The target is a DUF2808 domain-containing protein from Cyanophyceae, possibly a single domain of it.

Target sequence: MKKTLFLAFVLTATTGLFVPNSHASANENGTLPYISANNSFPPTRADIVRHTFEISNPNNSKQISQIMIQVPEVVKWSNKTKDVVVTDKSGKKVNANVSIKDQNIELNFPESIAPGSELEIDIKNIERVTQGNGPVYRLFAKFDPNSTPMSIGIARFRLY

Starting minibinder sequence: GEAERRYLQRRFEYRLRVPLRHYRMGTPHAERLWDLLFELWRAIRHGRSDAAEWLRRLERAFAQ

Backbone model:
Amino acid sequence: MKKTLFLAFVLTATTGLFVPNSHASANENGTLPYISANNSFPPTRADIVRHTFEISNPNNSKQISQIMIQVPEVVKWSNKTKDVVVTDKSGKKVNANVSIKDQNIELNFPESIAPGSELEIDIKNIERVTQGNGPVYRLFAKFDPNSTPMSIGIARFRLY
Amino acid sequence: GEAERRYLQRRFEYRLRVPLRHYRMGTPHAERLWDLLFELWRAIRHGRSDAAEWLRRLERAFAQ
């Protein structure tokens, strides 16, 4: 019964290299939040994928109250708040109020994100993009809920 | 250390490439396996000490 799934994990040679996903930002020594990495899971050709974004809030920064993700039009996904998950460096879920409007994901943190923290945002149930130059997300953050969002960078995903 | 993490990441990613492309999705068991694979993958990428536990959970799920 489970033999088909078990065969799915049978290994061939281990010398192959998977192409790593693009690195989004190099602002690690600044005072502003930045995208430290982004990845596609699985890192291979699959019909349904997840896009992940690692965000670093450096030690000499402020509390983050909000992150916004501008989803490019080419990305087709569920648009369900349950498909957006935030975790910390240890893998523990971070409480976030998620809203989605016009392809923009807004994450409001009732417990703001402290300086020196790292978090990961995962968007699930994405149809693999096969056209164009690879989808480009634009990310923004607010320290004060009433402030203008500041850009924290872009994340480009390669096509598989 | 870092070399071990990189080695495990490469082996895990290689194992994903062939088999799961052909797996028929849409069952609760298949979705659970994907979630376990995802958690293992990111634990490896982050160098977390619980990567071995996620691997054991995944192996147990395959045995069911």

All structures and outcomes described here come from computation, and none is an experimental measurement.

## Candidate 1

R42Q+H46A is predicted to bind far more weakly than the starting design, the first parent sequence. In helix 2 of the binder, Arg42 hydrogen-bonds to the target's Thr87 and forms salt bridges with its Glu120 and Asp122, while His46 hydrogen-bonds to its Glu54 and Glu120. The candidate has no reliable binding mode. Losing a positive charge and hydrogen-bonding groups beside this acidic patch is a likely cause, though the swaps cannot be separated.

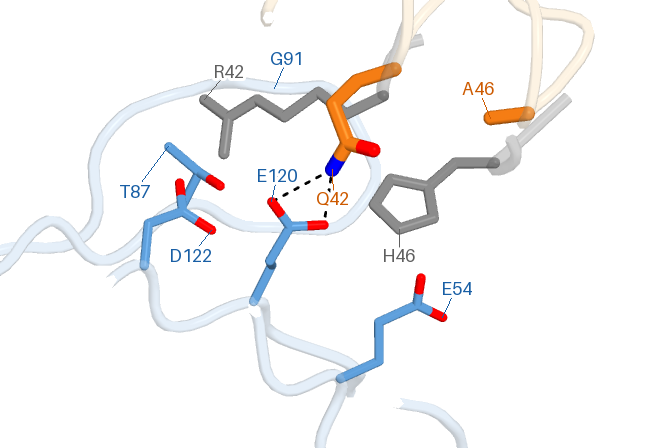
R42Q+H46A, with old side chains in gray, new ones in orange, and target residues including Glu54, Thr87, Glu120 and Asp122 in blue. Throughout, dashed lines are the polar contacts of just the one model drawn; the text follows the consensus of the predictions, so the two can differ.

## Candidate 2

Y23R+F38Y leaves predicted binding about the same, so the parent sequence stays. Binder Tyr38 keeps phenylalanine's contacts with the target's Phe41, Arg50, Thr52 and Asp122, and adds hydrogen bonds to Glu120 and Asp122. The binder's loop residue 23 loses touch with target Leu5, and the binder repositions. Gains and losses may cancel, but the site appears to accept either aromatic ring.

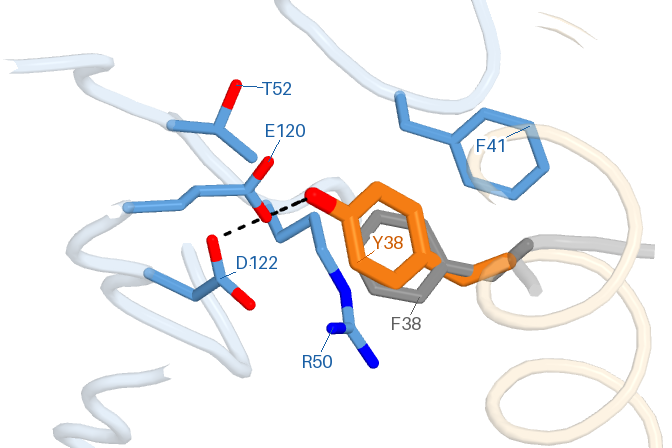
F38Y with target Phe41, Arg50, Thr52, Glu120 and Asp122.

## Candidate 3

E13R+L37R underperforms badly in silico. In the parent sequence, Glu13 of helix 1 lies against target Phe18 and Pro43, and Leu37 of helix 2 just grazes target Phe41. The candidate cannot be placed with confidence. Either arginine may be poorly suited to these nonpolar surroundings.

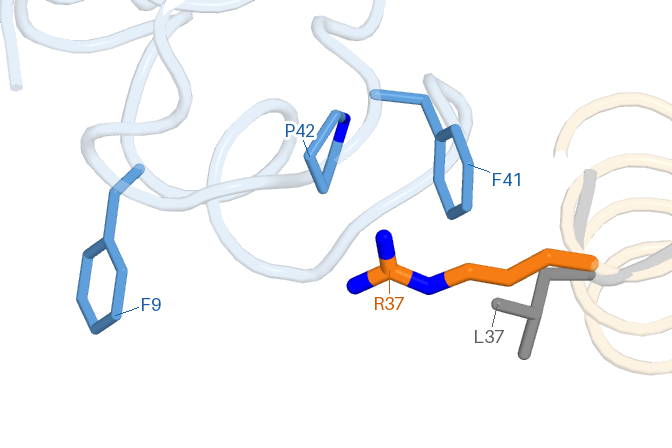
L37R with target Phe9, Phe41 and Pro42.

## Candidate 4

For W41Y+A63W, the predicted effect is strongly negative, and no dependable complex emerges. Binder Trp41 had covered the target's Asn39, Phe41 and Thr52, whereas Ala63 in helix 3 only brushed target Lys2. Tyrosine's smaller ring may cover those strands less well, although the bulky new Trp63 could also contribute.

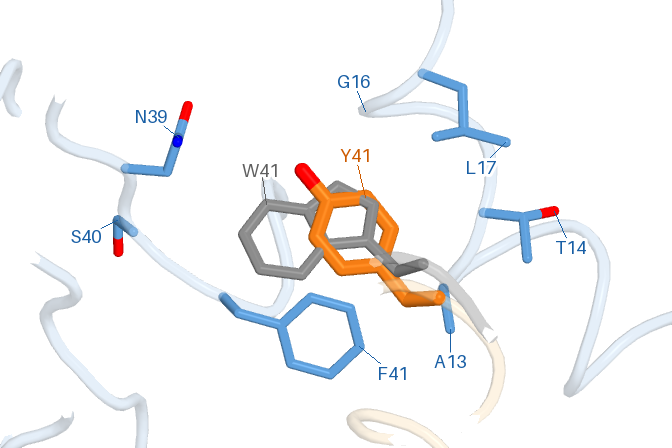
W41Y with target residues including Asn39, Ser40 and Phe41.

## Candidate 5

H29M+R48L is predicted to weaken binding sharply. Binder His29 had touched target Lys2, and Arg48, in the loop after helix 2, had rested against target Ser90 and hydrogen-bonded to its backbone. Leucine's side chain cannot make such a bond, which may help explain why the candidate's placement becomes uncertain.

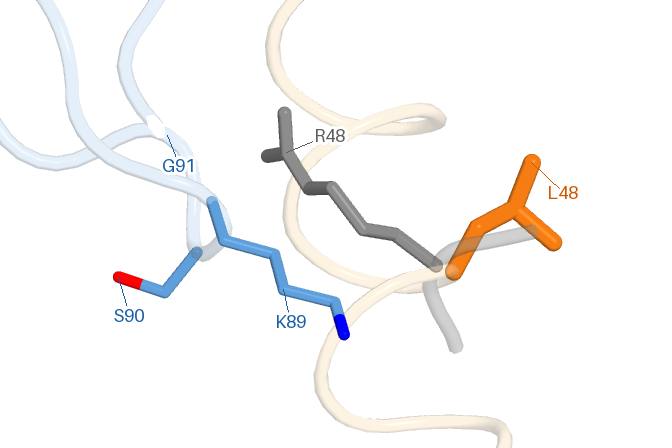
R48L, laid onto the earlier design's pose, with target Lys89, Ser90 and Gly91.

## Candidate 6

R45A is predicted to bind much more weakly, and the model finds no convincing arrangement. As a lone swap, it shows that binder Arg45 matters, although its only steady contact in the parent sequence is with target Asn39. Alanine removes both a long side chain and a positive charge near the acidic patch, and either loss could be responsible.

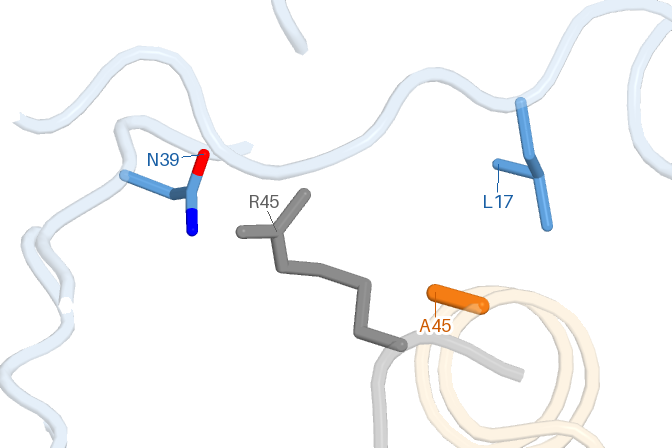
R45A with target Leu17 and Asn39.

## Candidate 7

Y14S+F38S underperforms by a wide margin in silico, leaving the binding mode unresolved. Binder Tyr14 has no lasting contact with the target, but Phe38 nestles among the target's Phe41, Arg50, Thr52 and Asp122. Serine would leave most of that space empty, making F38S the likelier cause, though Tyr14 might support the binder's own fold.

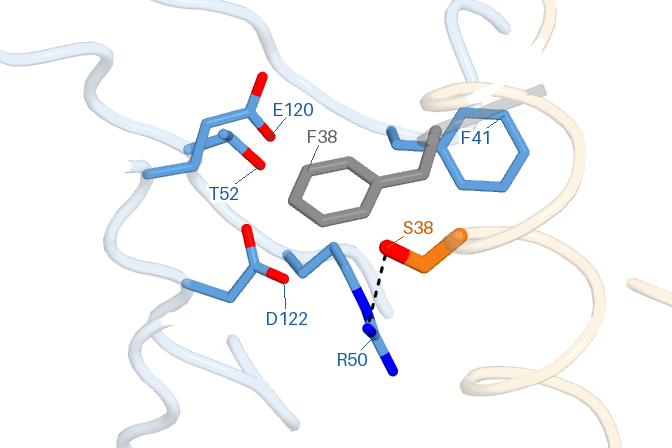
F38S with target Phe41, Arg50, Thr52, Glu120 and Asp122.

## Candidate 8

The predicted effect of R42V+R45L is large and negative, with no trustworthy docked structure. The binder gives up the arginines that met target Thr87, Glu120 and Asp122 from position 42, and Asn39 from position 45. Valine and leucine offer neither charge nor side-chain hydrogen bonds, so they plausibly make poor partners for this polar surface.

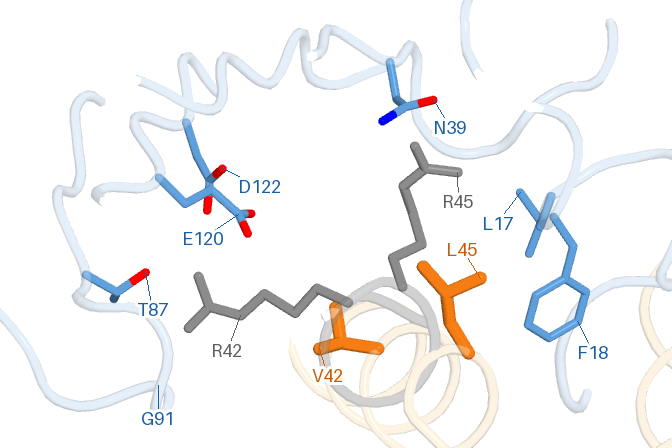
R42V+R45L with target residues including Asn39, Thr87, Glu120 and Asp122.

## Candidate 9

I44M+H46K is predicted to bind more tightly and becomes the parent sequence. Binder Lys46 trades histidine's hydrogen bonds to target Glu54 and Glu120 for a salt bridge with Glu120. Position 44 has no persistent target contact before or after. The binder also resettles, bringing its Phe12 against target Pro43, its Leu16 against Pro42 and its Trp41 against Ser40. Lysine, more reliably charged than histidine, should suit the acidic patch, but Met44 may share the credit.

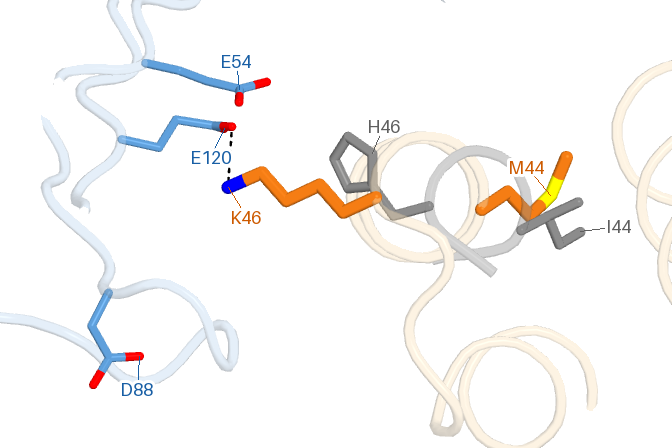
I44M+H46K, with the old binder laid onto the new pose, beside target Glu54, Asp88 and Glu120.

## Candidate 10

R48H is predicted to weaken binding greatly, and the complex is no longer well defined. Binder Arg48 lies against target Ser90 in the parent sequence. Histidine is shorter and mostly uncharged, so it may fail to engage that loop. This single swap isolates the importance of position 48, which Candidate 5 only suggested.

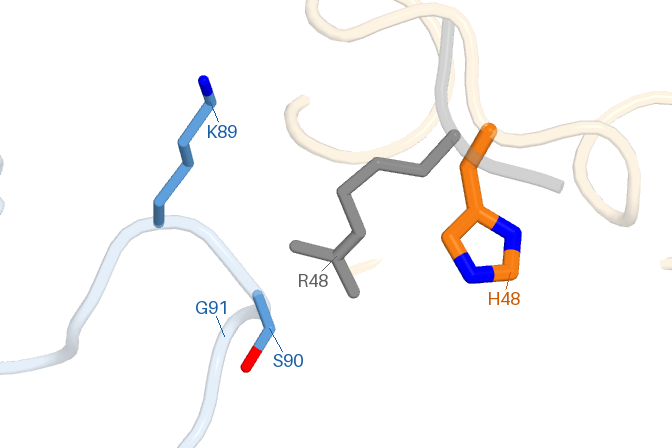
R48H with target Lys89, Ser90 and Gly91.

## Candidate 11

M25P+A63R underperforms in silico. The binder's new loop residue Pro25 touches target Ile48, which methionine did not, while position 63 remains out of contact. As the binder moves, its Glu13 reaches target Pro43 and its Leu20 reaches Phe41 and Pro42. However, binder Phe12 leaves target Phe41 and Pro43, and binder Leu16 leaves Pro42. The new packing apparently fails to make up for the old.

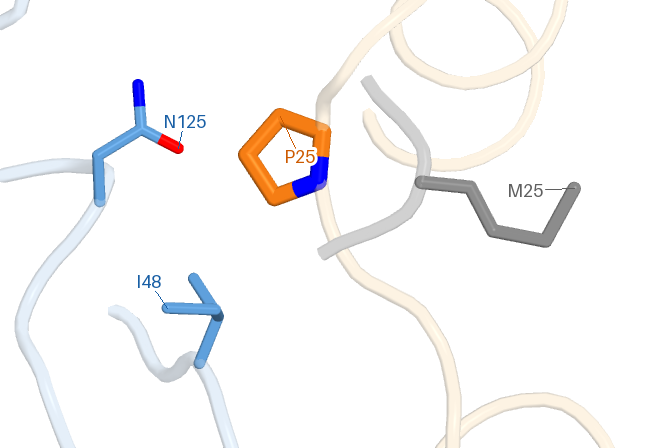
M25P, with the old binder laid onto the new pose, beside target Ile48 and Asn125.

## Candidate 12

With A3E+E13R, predicted binding is essentially unchanged, and the parent sequence is kept. Neither helix 1 position holds a target contact before or after, though binder Phe12 slips off target Pro43. Tolerance of Arg13 here points toward L37R as the problem in Candidate 3, but only tentatively, because Glu13 did touch the target in that earlier parent.

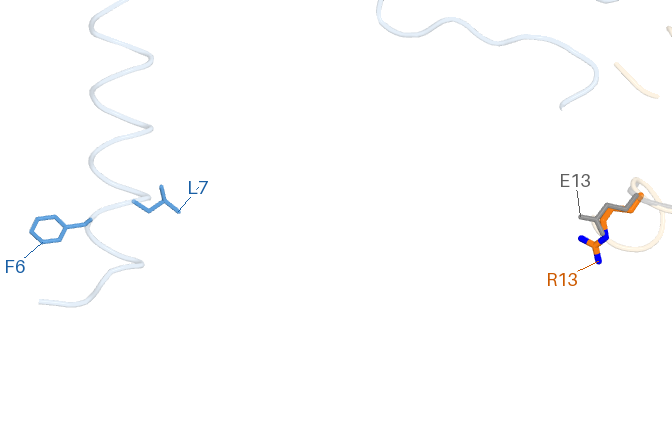
E13R with target Phe6 and Leu7.

## Candidate 13

F12Y+D50K is predicted to bind far more weakly, with no credible placement on the target. Binder Phe12 had rested on target Phe41 and Pro43, while the binder's loop residue Asp50 had no stable partner there. An added hydroxyl may be unwelcome on that nonpolar patch, or the charge reversal may disturb the binder itself.

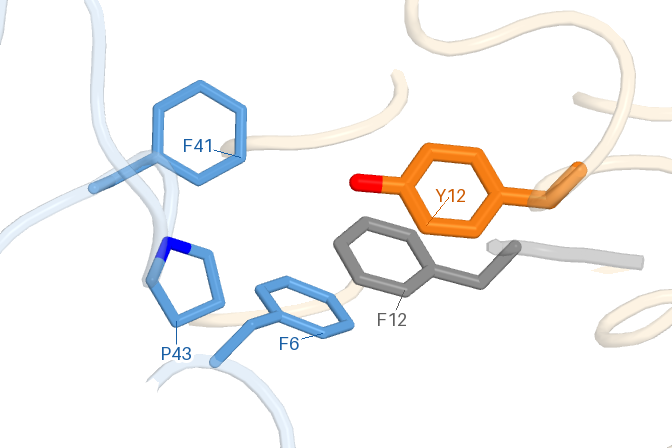
F12Y, laid onto the earlier design's pose, with target Phe6, Phe41 and Pro43.

## Candidate 14

Y23H+E39D has a neutral predicted effect and is not carried forward. Binder His23 leans on target Ile48 as tyrosine does in the parent sequence, and binder position 39 stays clear of the target. Binder Arg42 loses some packing against target Thr87, with no evident net cost.

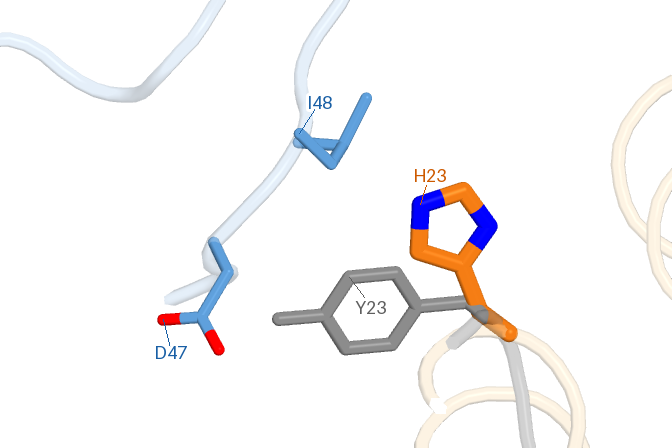
Y23H with target Asp47 and Ile48.

## Candidate 15

A63R alone performs on a par with the parent sequence in silico and is set aside. Neither side chain at this helix 3 position engages the target. Elsewhere, binder Leu16 gains contact with target Thr44, and binder Arg42 packs less against Thr87. Candidate 11's decline therefore seems to involve M25P, alone or in that pairing.

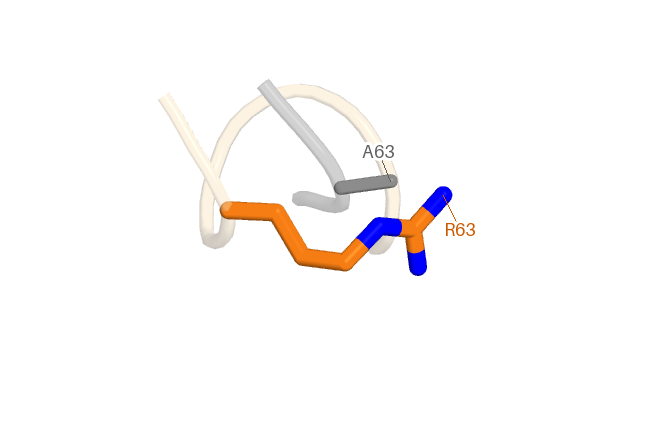
A63R, with no target residue close enough to be drawn.

## Candidate 16

R15Y+M25P is predicted to strengthen binding, and both swaps enter the parent sequence. Neither binder position keeps up a target contact before or after, so the contacts do not explain the gain. Proline might stiffen the loop, but it also appeared in the weaker Candidate 11, so any benefit would depend on context, and Tyr15 could instead be responsible.

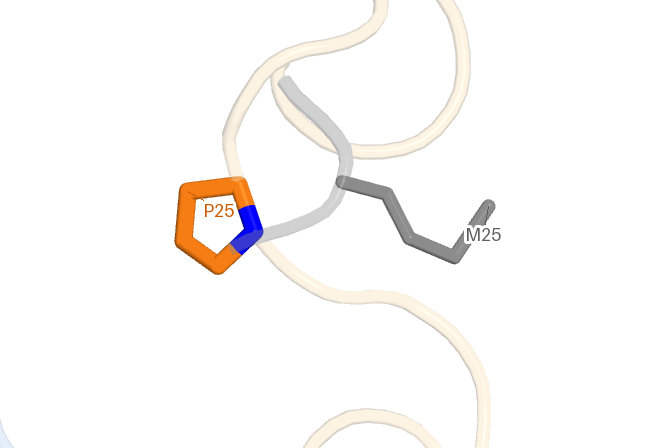
M25P, with the old binder laid onto the new pose and no target residue close enough to be drawn.

## Candidate 17

For P19Y, the predicted effect is positive, and this candidate becomes the parent sequence. Neither residue at binder position 19 holds on to the target. Binder Asp35 even loses a salt bridge with target Lys124, and binder Arg42 its packing against Thr87. The benefit may be indirect: proline lacks the backbone NH that helices use for hydrogen bonding, so replacing it could steady helix 1.

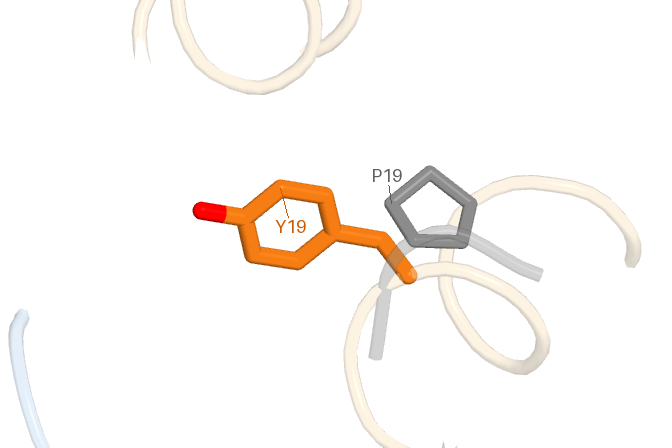
P19Y, with no target residue close enough to be drawn.

## Candidate 18

F38L is predicted to bind much more weakly. Binder Leu38 still touches target Phe41 and Arg50, but no longer Thr52 or Asp122. The binder moves, breaking the salt bridge from its Asp35 to target Arg50 and the hydrogen bonds from its Arg42 to Thr87 and its Arg48 to the Ser90 backbone. Binder Arg42 also ends up near the like-charged target Arg50. With tyrosine tolerated earlier, this suggests that a broad, flat ring at position 38 keeps the surrounding polar contacts aligned.

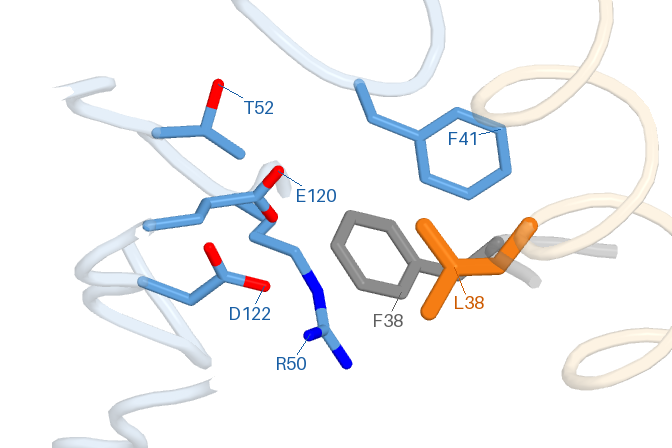
F38L with target Phe41, Arg50, Thr52, Glu120 and Asp122.

## Candidate 19

L16R underperforms in silico and is dropped. Binder Leu16 sits against target Pro42, whereas arginine touches Thr44 instead. The salt bridge between binder Asp35 and target Lys124 returns, but apparently cannot offset losing the nonpolar fit between leucine and the proline ring.

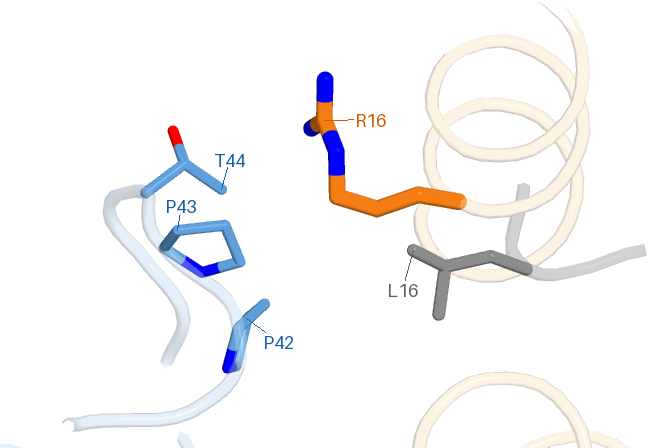
L16R with target Pro42, Pro43 and Thr44.

## The final design

Candidate 17 is the best overall, carrying R15Y+P19Y+M25P+I44M+H46K. It is predicted to bind far more tightly than the starting design, with a confidently modelled interface.

Final sequence: GEAERRYLQRRFEYYLRVYLRHYRPGTPHAERLWDLLFELWRAMRKGRSDAAEWLRRLERAFAQ

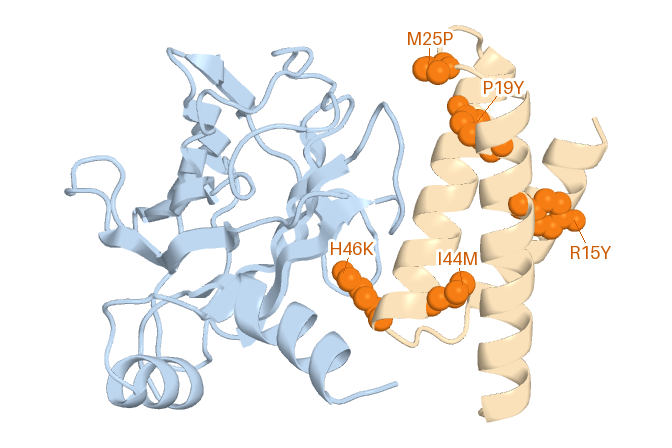
The whole final complex, with the target in pale blue, the binder in pale orange and side chains that differ from the start as orange spheres.

## What this target wants

The predictions favor nonpolar cover for the target's Phe41, Pro42 and Pro43, supplied by binder Phe12, Leu16, Trp34, Leu37, Phe38 and Trp41. Position 38, which also spans target Arg50, Thr52 and Asp122, appears to need an aromatic ring, and position 16 does better with leucine than arginine. Keeping Phe12, Leu37 and Trp41 looks prudent, although each was changed only alongside another swap.

Next to this cluster, they favor long, positively charged side chains facing the target's acidic strands. In the final model, binder Arg42 pairs with target Glu120 and Asp122, binder Arg45 with Glu54 and Glu120, and binder Lys46 with Glu120. Binder Arg48 hydrogen-bonds to the backbone of target Ser90, and binder Asp35 complements target Arg50. Lone swaps support the arginines at 45 and 48, while the evidence for 42 and 46 comes from paired swaps.

The modelled results argue against shortening or neutralizing those basic side chains, shrinking the central aromatics, or placing charge on the nonpolar patch. Binder positions 23 and 63 seem more permissive, and swaps without direct contact, such as removing proline from helix 1, can still improve predicted binding.